# Substitutions in a minibinder against a DUF1360 domain-containing protein

The binder covers a mostly helical surface of its target, a DUF1360 domain-containing protein from Pseudonocardiaceae, where small and hydrophobic side chains lie alongside charged ones. The 78-residue minibinder engages this surface with two helices. All structures and binding effects described here are computed, and however plausible they seem, none has been measured.

Target sequence: MKLETAIRAAGAAARLTRLVALDSLLDVPRSKVEIWANTRKHGENYSAEQAENDPHPIAKLITCTWCSGFWVSAAVAASAHAFGDRRMWKVAADAFGLSFLASVLVNRTND

Starting binder: SQKLKKLQKKLAQKFDDIQFKLIIILIIQHTGKGPEAKIIIKSLINEIIKLMKEMNELEKEYKRERFKDLKAKIKAAQ

Here is the predicted structure of the unmutated complex.
Amino acid sequence: MKLETAIRAAGAAARLTRLVALDSLLDVPRSKVEIWANTRKHGENYSAEQAENDPHPIAKLITCTWCSGFWVSAAVAASAHAFGDRRMWKVAADAFGLSFLASVLVNRTND
Amino acid sequence: SQKLKKLQKKLAQKFDDIQFKLIIILIIQHTGKGPEAKIIIKSLINEIIKLMKEMNELEKEYKRERFKDLKAKIKAAQ
């Protein structure tokens, strides 16, 4: 994989992982999916300990940055390998990568 | 809710810092040569490990606060 494609993939993966696990934009749908999944596994009145120690795999995936980060990165790396020379892939990856860099800059100005 | 948003922002900041340092390591691995590049990469890895430990502790607190908030919202909706 060329360095240019790898940088695009890394930036895009970082932005997508953050979107899935940490961005406040998705707080409501993330919460609904998490509750649905843990309710299905443990029942409607599940405890914090059950959710923390034995979460439903879907709930774990969307709330754990390292868990979602691994799968997002694998998917992005696979797409980069298969389609990294394609214009549409480069445009999509650049959009997410620029959003990631903007986030880094905003974080530094707020610190 | 306000505490939850603060924790979420802190987690996002540490995550962004870690990912940016990983991209820098990627660039150095491709372009850098010799022992100087290796020293810089090792320093960045050490910083990333420290940030990961800090993020893991924040994530534990964030998940507990998130669960309390979610349960309250579900109960109020019922």
């Amino acid at each position: 994989m060329k360095l240019e494609t790898a940088i695009r993939a890394a930036g895009a993966a970082a932005r997508l992982t953050r979107l899935v696990a940490l961005d406040s934009l998705l707080d409501v749908p993330r919460s609904k999916v998490e509750i649905w999944a843990n309710t299905r596994k443990h029942g409607e009145n599940y405890s914090a300990e059950q959710a923390e120690n034995d979460p439903h795999p879907i709930a774990k995936l969307i709330t754990c940055t390292w868990c979602s980060g691994f799968w997002v990165s694998a998917a992005v790396a696979a797409s980069a390998h298969a389609f990294g020379d394609r214009r549409m892939w480069k445009v999509a990856a650049d959009a997410f990568g620029l959003s990631f860099l903007a986030s880094v800059l905003v974080n530094r100005t707020n610190d | 809710s306000q505490k939850l948003k603060k924790l979420q922002k802190k987690l996002a900041q540490k995550f962004d810092d870690i990912q940016f340092k990983l991209i820098i390591i990627l660039i150095i691995q491709h372009t850098g040569k010799g022992p100087e590049a290796k020293i810089i990469i090792k320093s960045l890895i050490n910083e990333i490990i420290k940030l990961m430990k800090e993020m893991n502790e924040l994530e534990k607190e964030y998940k507990r606060e998130r669960f309390k908030d979610l349960k309250a919202k579900i109960k109020a909706a019922q």

Each step makes substitutions in the binder and is compared with the parent, the best design up to that point.

## Step 1. K71M and I74K

With K71M and I74K in helix 2, predicted affinity rises. Binder K71 only grazes target Y46, whereas methionine rests against it. Binder I74 has no steady contact, but lysine reaches target E44 and hydrogen-bonds to its backbone. Either closer fit to this target loop could contribute, and both substitutions are carried forward.

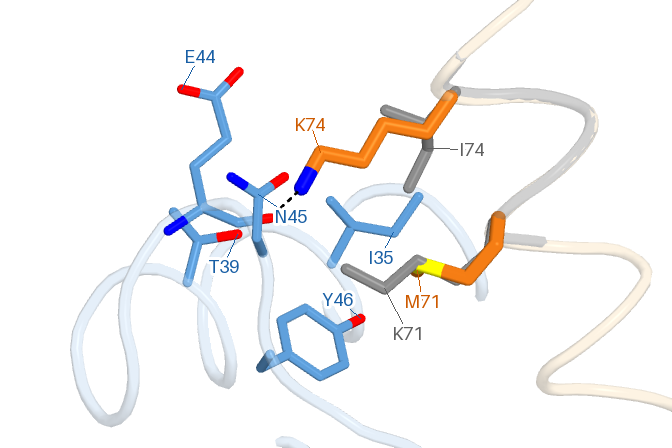
I74K and K71M near target E44 and Y46, with old side chains gray, new ones orange and target residues blue. Only one of the repeated predictions is pictured each time, with dashes for its possible hydrogen bonds; a bond that most other predictions lack is treated as absent in the text.

## Step 2. F15M and L70A

The calculation disfavors F15M with L70A. In the parent, F15 in helix 1 lies among target A14, T17, R18, L22, T65 and W66, while L70 in helix 2 meets target S31, E34 and I35. The variant cannot be placed reliably. Losing either the ring or the leucine's bulk might be responsible.

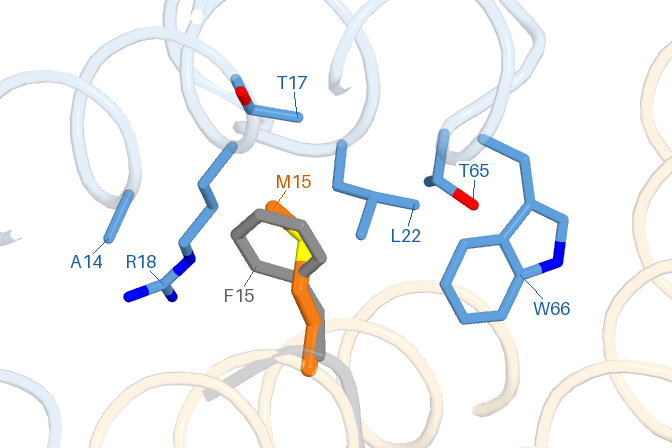
F15M with target A14, T17, R18, L22, T65 and W66.

## Step 3. F15H

F15H leaves predicted affinity about the same. Histidine keeps the phenylalanine's neighbors except target W66, suggesting that a smaller, more polar ring can serve at this site. Binder I18 also loses target W66, and binder L70 loses target I35. The parent is retained.

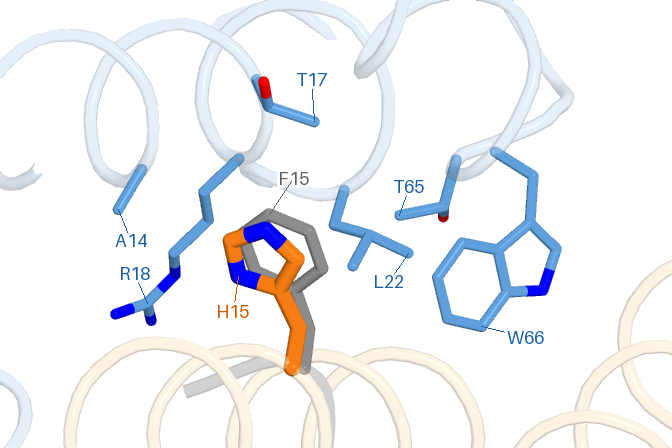
F15H with target A14, T17, R18, L22, T65 and W66.

## Step 4. F15E and D16N

Predicted affinity falls sharply with F15E and D16N. The parent's D16 forms a salt bridge with target R18, touches F100 and hydrogen-bonds to S103 and N107. Asparagine removes that charge, while glutamate replaces the neighboring ring with an acid in a partly hydrophobic site. Either could be costly, but no dependable model of the complex emerges.

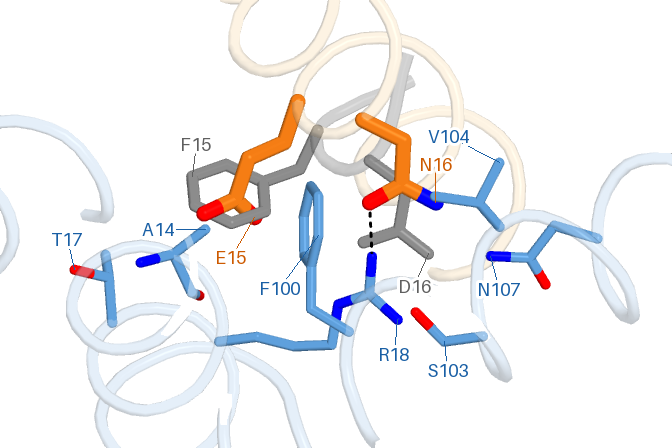
F15E and D16N with target A14, R18, F100, S103 and N107.

## Step 5. I23T

I23T, in helix 1, gives lower predicted affinity. The isoleucine sits against target A10 and F100, both nonpolar. Threonine is smaller and brings a hydroxyl, so it probably suits this patch less well, although the variant's position on the target is too uncertain to show this.

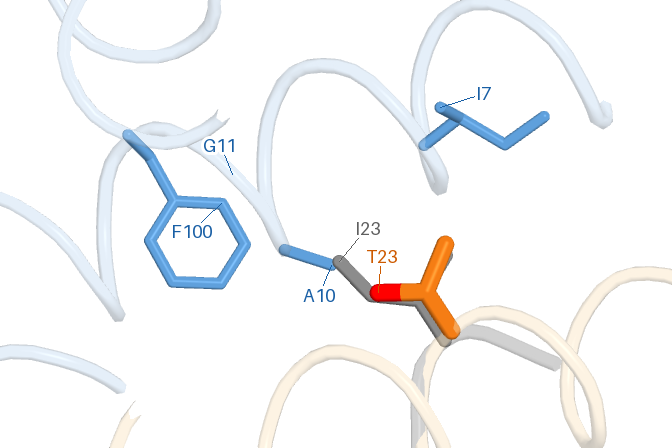
I23T with target I7, A10, G11 and F100.

## Step 6. Q19I

Q19I is disfavored by the calculation. The glutamine, in helix 1, contacts target A14 and F100, and the variant yields no trustworthy arrangement. Although these neighbors are nonpolar, isoleucine branches close to the backbone and may fit poorly where the longer, flexible glutamine is accommodated.

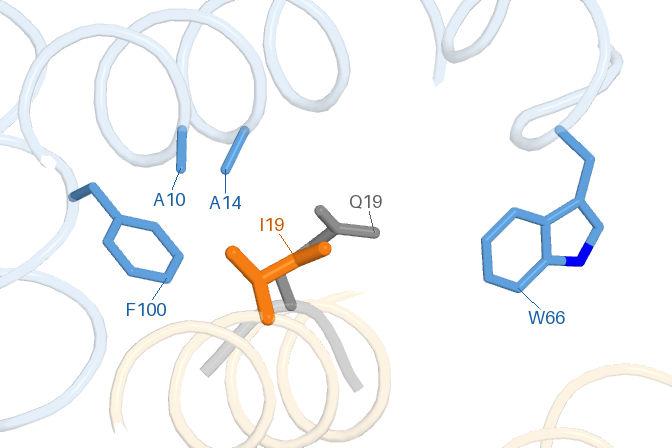
Q19I with target A10, A14, W66 and F100.

## Step 7. F15H and F67A

Combining F15H with F67A raises predicted affinity. Binder H15 here contacts only target A14 and T17. In helix 2, F67 lies against target Y46, S47 and A48, whereas alanine meets A48 and E52. Binder R64, R66 and M71 gain contacts with target E52, T63 and A48, respectively, though binder Q8 and L70 lose some of theirs.

Because F15H alone is neutral on the same parent, the gain probably comes from F67A or the combination, perhaps because a small side chain lets helix 2 settle closer. Both are carried forward.

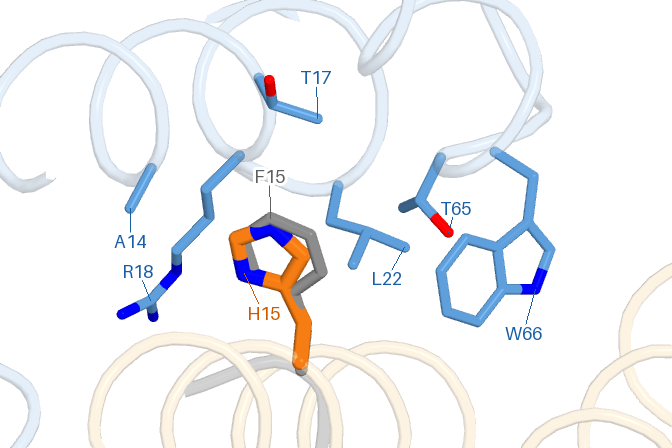
F15H with target A14, T17, R18, L22, T65 and W66.

## Step 8. L11R and R66Y

For L11R with R66Y, predicted affinity is much lower. In helix 1, arginine keeps the leucine's contact with target L22 and adds a hydrogen bond to the target T63 backbone. In helix 2, tyrosine hydrogen-bonds to target E34 but gives up R66's salt bridge to it and hydrogen bond to target S31. Binder Q8 also loses its hydrogen bond to target D27. Both the lost charge pair and the new charge beside a leucine are plausible causes.

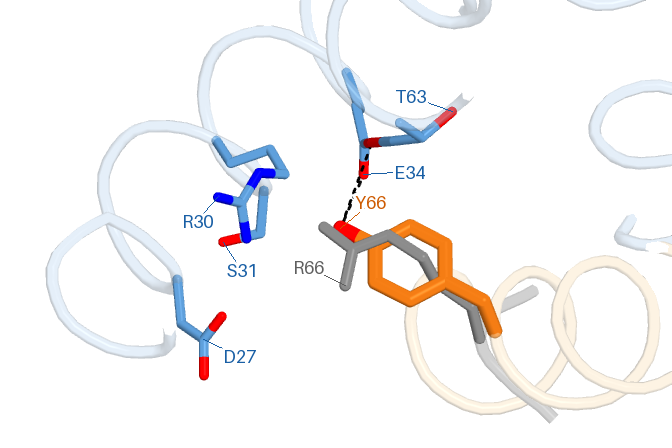
R66Y with target D27, R30, S31, E34 and T63.

## Step 9. A12V and K60Q

Predicted affinity falls with A12V and K60Q. Valine in helix 1 keeps the alanine's contact with target R18 and adds L22, while binder position 60 in helix 2 only brushes target E52 in either form. Binder Q8 loses target L22 and D27, and binder H15 loses target T17. The larger valine may displace helix 1, though its effect is not isolated.

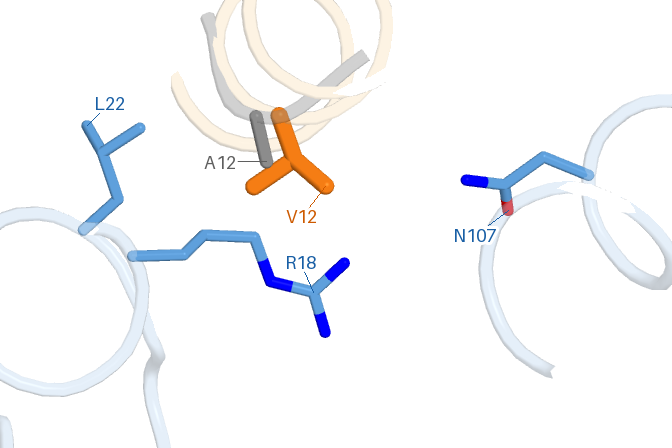
A12V with target R18, L22 and N107.

## Step 10. D17E and L26M

The calculation strongly favors D17E with L26M, both in helix 1. The longer glutamate keeps the aspartate's salt bridge to target R108 and also lies against that side chain. Methionine touches target A6 and I7, as leucine does. Binder F20 gains target R108 and binder L70 regains target I35, while binder D16 loses its hydrogen bond to target S103. A closer fit around R108 may help, but the credit cannot be divided. Both substitutions enter the parent.

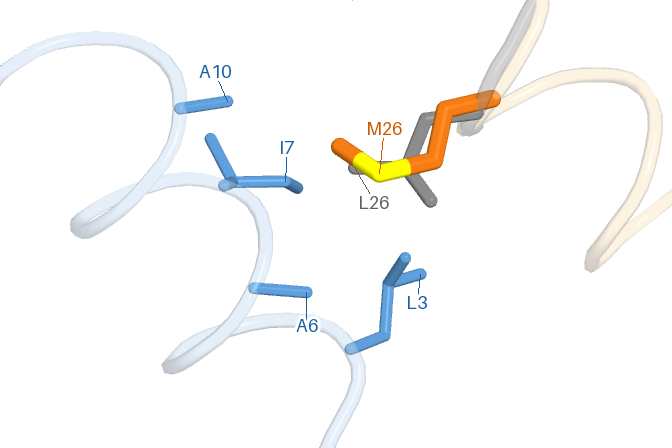
L26M with target L3, A6, I7 and A10.

## Step 11. K63Y

Predicted affinity is higher with K63Y, in helix 2. The lysine makes only marginal contact with target E52, whereas tyrosine rests on target T63 and hydrogen-bonds to its backbone. A ring bearing a hydroxyl can do both, which likely explains the gain. Binder D16 also recovers its bond to target S103, and binder K74 forms a salt bridge with target E44. K63Y is carried forward.

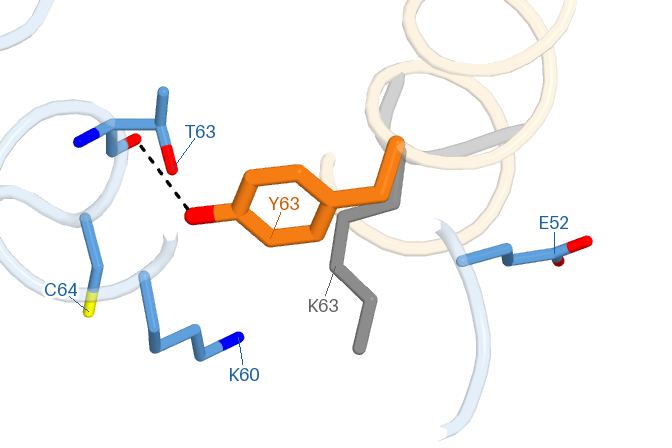
K63Y with target E52, K60, T63 and C64.

## Step 12. P35G and K73I

P35G and K73I, both in helix 2, barely move predicted affinity. Binder position 35 has no steady target contact in either form, and I73 only skims target I35. Binder M71 loses target S47 and binder K74 loses its salt bridge, with no evident net cost. The parent stands.

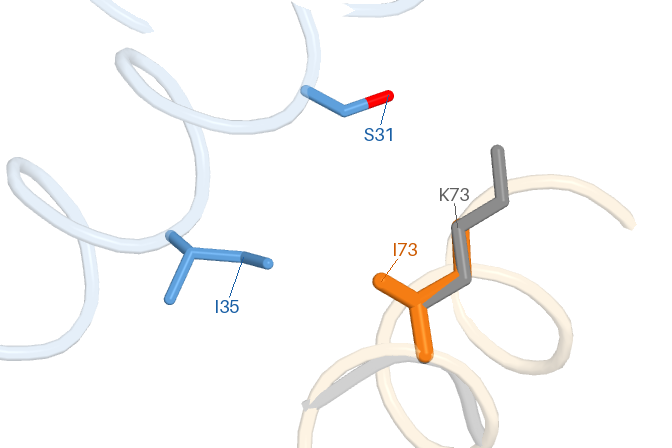
K73I with target S31 and I35.

## Step 13. Q13K

With Q13K, predicted affinity is essentially unchanged. Glutamine and lysine both lie against target N107 from helix 1, and the added charge finds no salt bridge. This contact seems to accept either long, polar side chain. Q13K is not adopted.

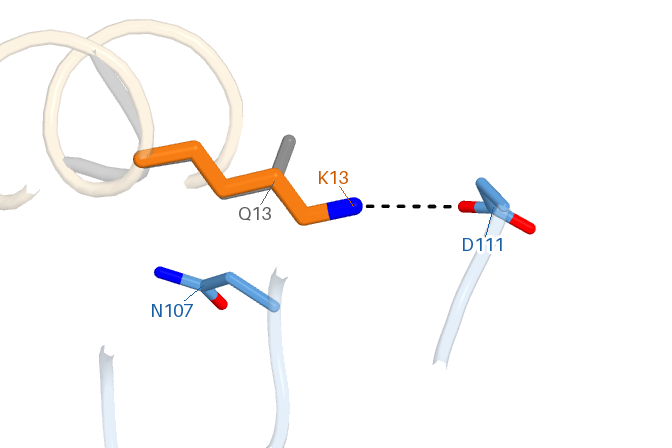
Q13K with target N107 and D111.

## Step 14. E17Y and M52F

E17Y with M52F lowers predicted affinity. Tyrosine touches target N107 and R108 but cannot replace the glutamate's salt bridge, and binder F20 loses R108 as well. In helix 2, phenylalanine meets target W66 just as methionine does. The lost charge pair is a likely cause, although M52F may contribute.

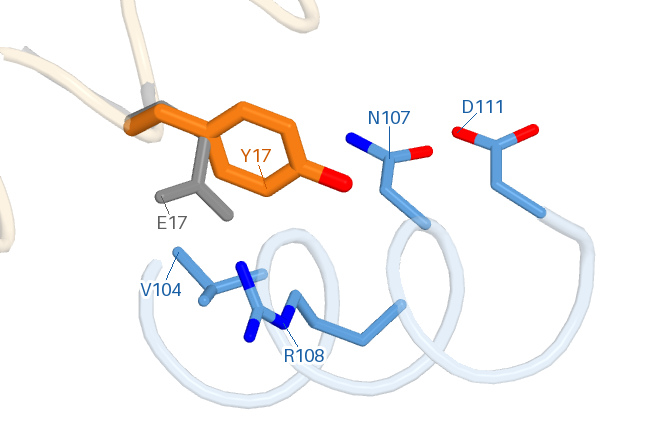
E17Y with target V104, N107, R108 and D111.

## Step 15. F20V and K73M

F20V and K73M are strongly disfavored by the calculation. From helix 1, the phenylalanine spans target F100, V104 and R108. Valine keeps F100 and V104 but no longer reaches R108, and binder E17 loses its salt bridge there. M73 only grazes target S31. The missing ring is the likelier cause, though neither substitution is tested alone.

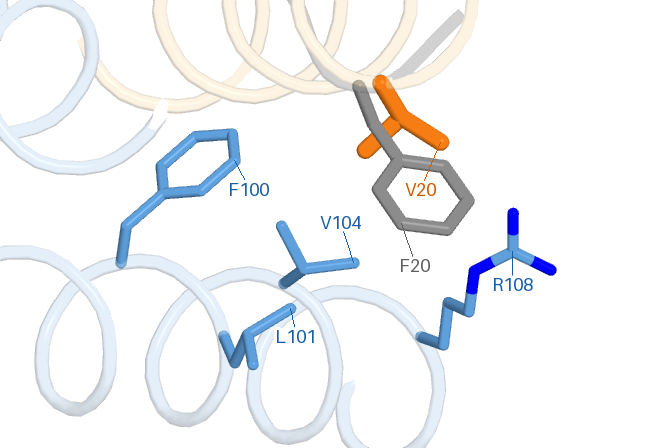
F20V with target F100, L101, V104 and R108.

## Step 16. H15N

H15N produces a large fall in predicted affinity. In this parent, histidine hydrogen-bonds to the target A14 backbone and contacts T17, R18 and T65, whereas asparagine keeps only T65. Since phenylalanine and histidine perform similarly, and the variants carrying methionine, glutamate or asparagine all fare worse, a flat ring appears to matter here.

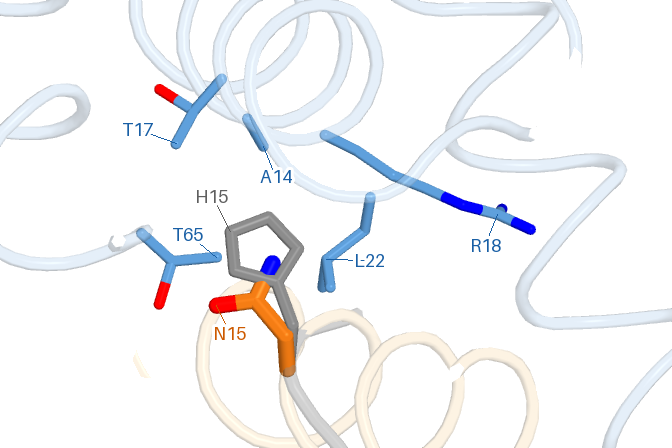
H15N with target A14, T17, R18, L22 and T65.

## Step 17. K33S and R64K

The calculation is indifferent to K33S with R64K. Binder position 33, in a loop, has no steady target contact in either form. In helix 2, lysine still touches target E52 but lacks the arginine's salt bridge, which suggests that this pairing adds little. The parent is kept.

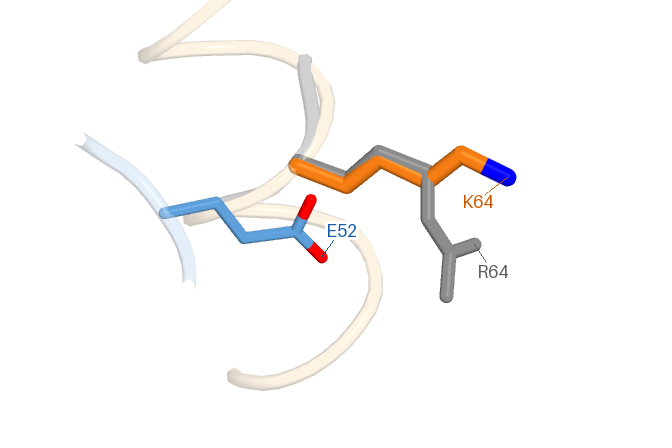
R64K with target E52.

## Step 18. Q29E

Predicted affinity holds about level with Q29E. Neither side chain at this helix 1 position makes steady contact with the target, so the new charge presumably has little to act on. The parent is unchanged.

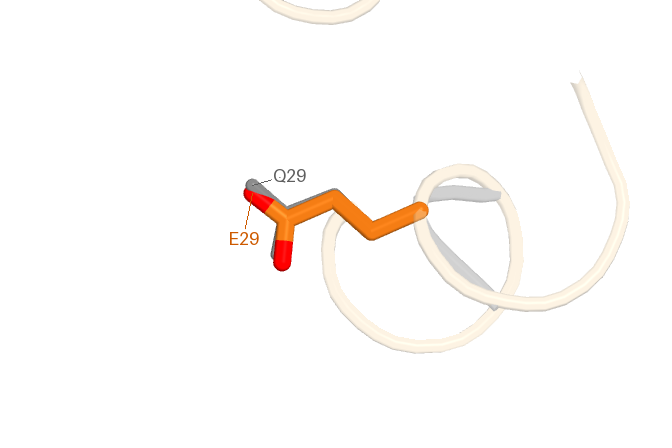
Q29E, with no target residue close enough to be drawn.

## The final design

The best design comes from step 11 and carries F15H, D17E, L26M, K63Y, F67A, K71M and I74K. Its interface is modelled with confidence, and its predicted affinity is much higher than that of the starting binder.

Final binder: SQKLKKLQKKLAQKHDEIQFKLIIIMIIQHTGKGPEAKIIIKSLINEIIKLMKEMNELEKEYYRERAKDLMAKKKAAQ

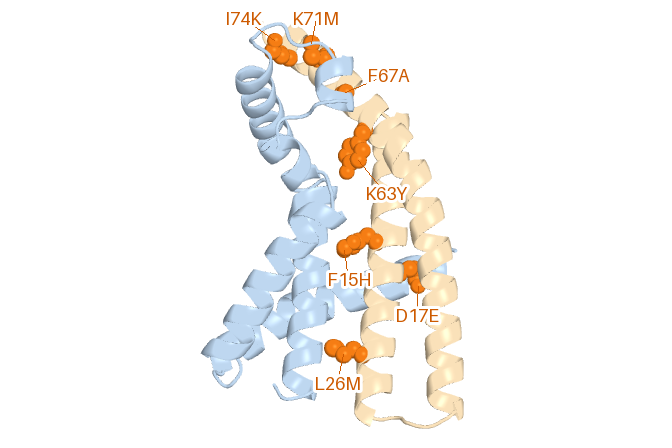
The final complex, with the target pale blue, the binder pale orange and side chains that differ from the start as orange spheres.

## What the predictions favor

On binder helix 1, the predictions favor an aromatic ring at position 15 beside target T17 and R18, glutamine at 19 against target A14 and F100, and hydrophobic isoleucine at 23 against target A10. Paired substitutions suggest acids at 16 and 17 for target R18 and R108, a large ring at 20 across target F100, V104 and R108, and methionine at 26 by target A6 and I7.

On helix 2, they favor tyrosine at 63 against target T63 and a small residue at 67 by target A48. With less certainty, they favor arginine at 66 for target E34, and methionine at 71 with lysine at 74 along the target's E44–Y46 loop.

The calculation argues against asparagine at binder position 15, isoleucine at 19 and threonine at 23. More tentatively, it argues against removing the charges at 16, 17 and 66, shrinking 20 or 70, enlarging 12, or placing a charge at 11. The substitutions tried at binder positions 13, 29, 33, 35 and 64 make little predicted difference.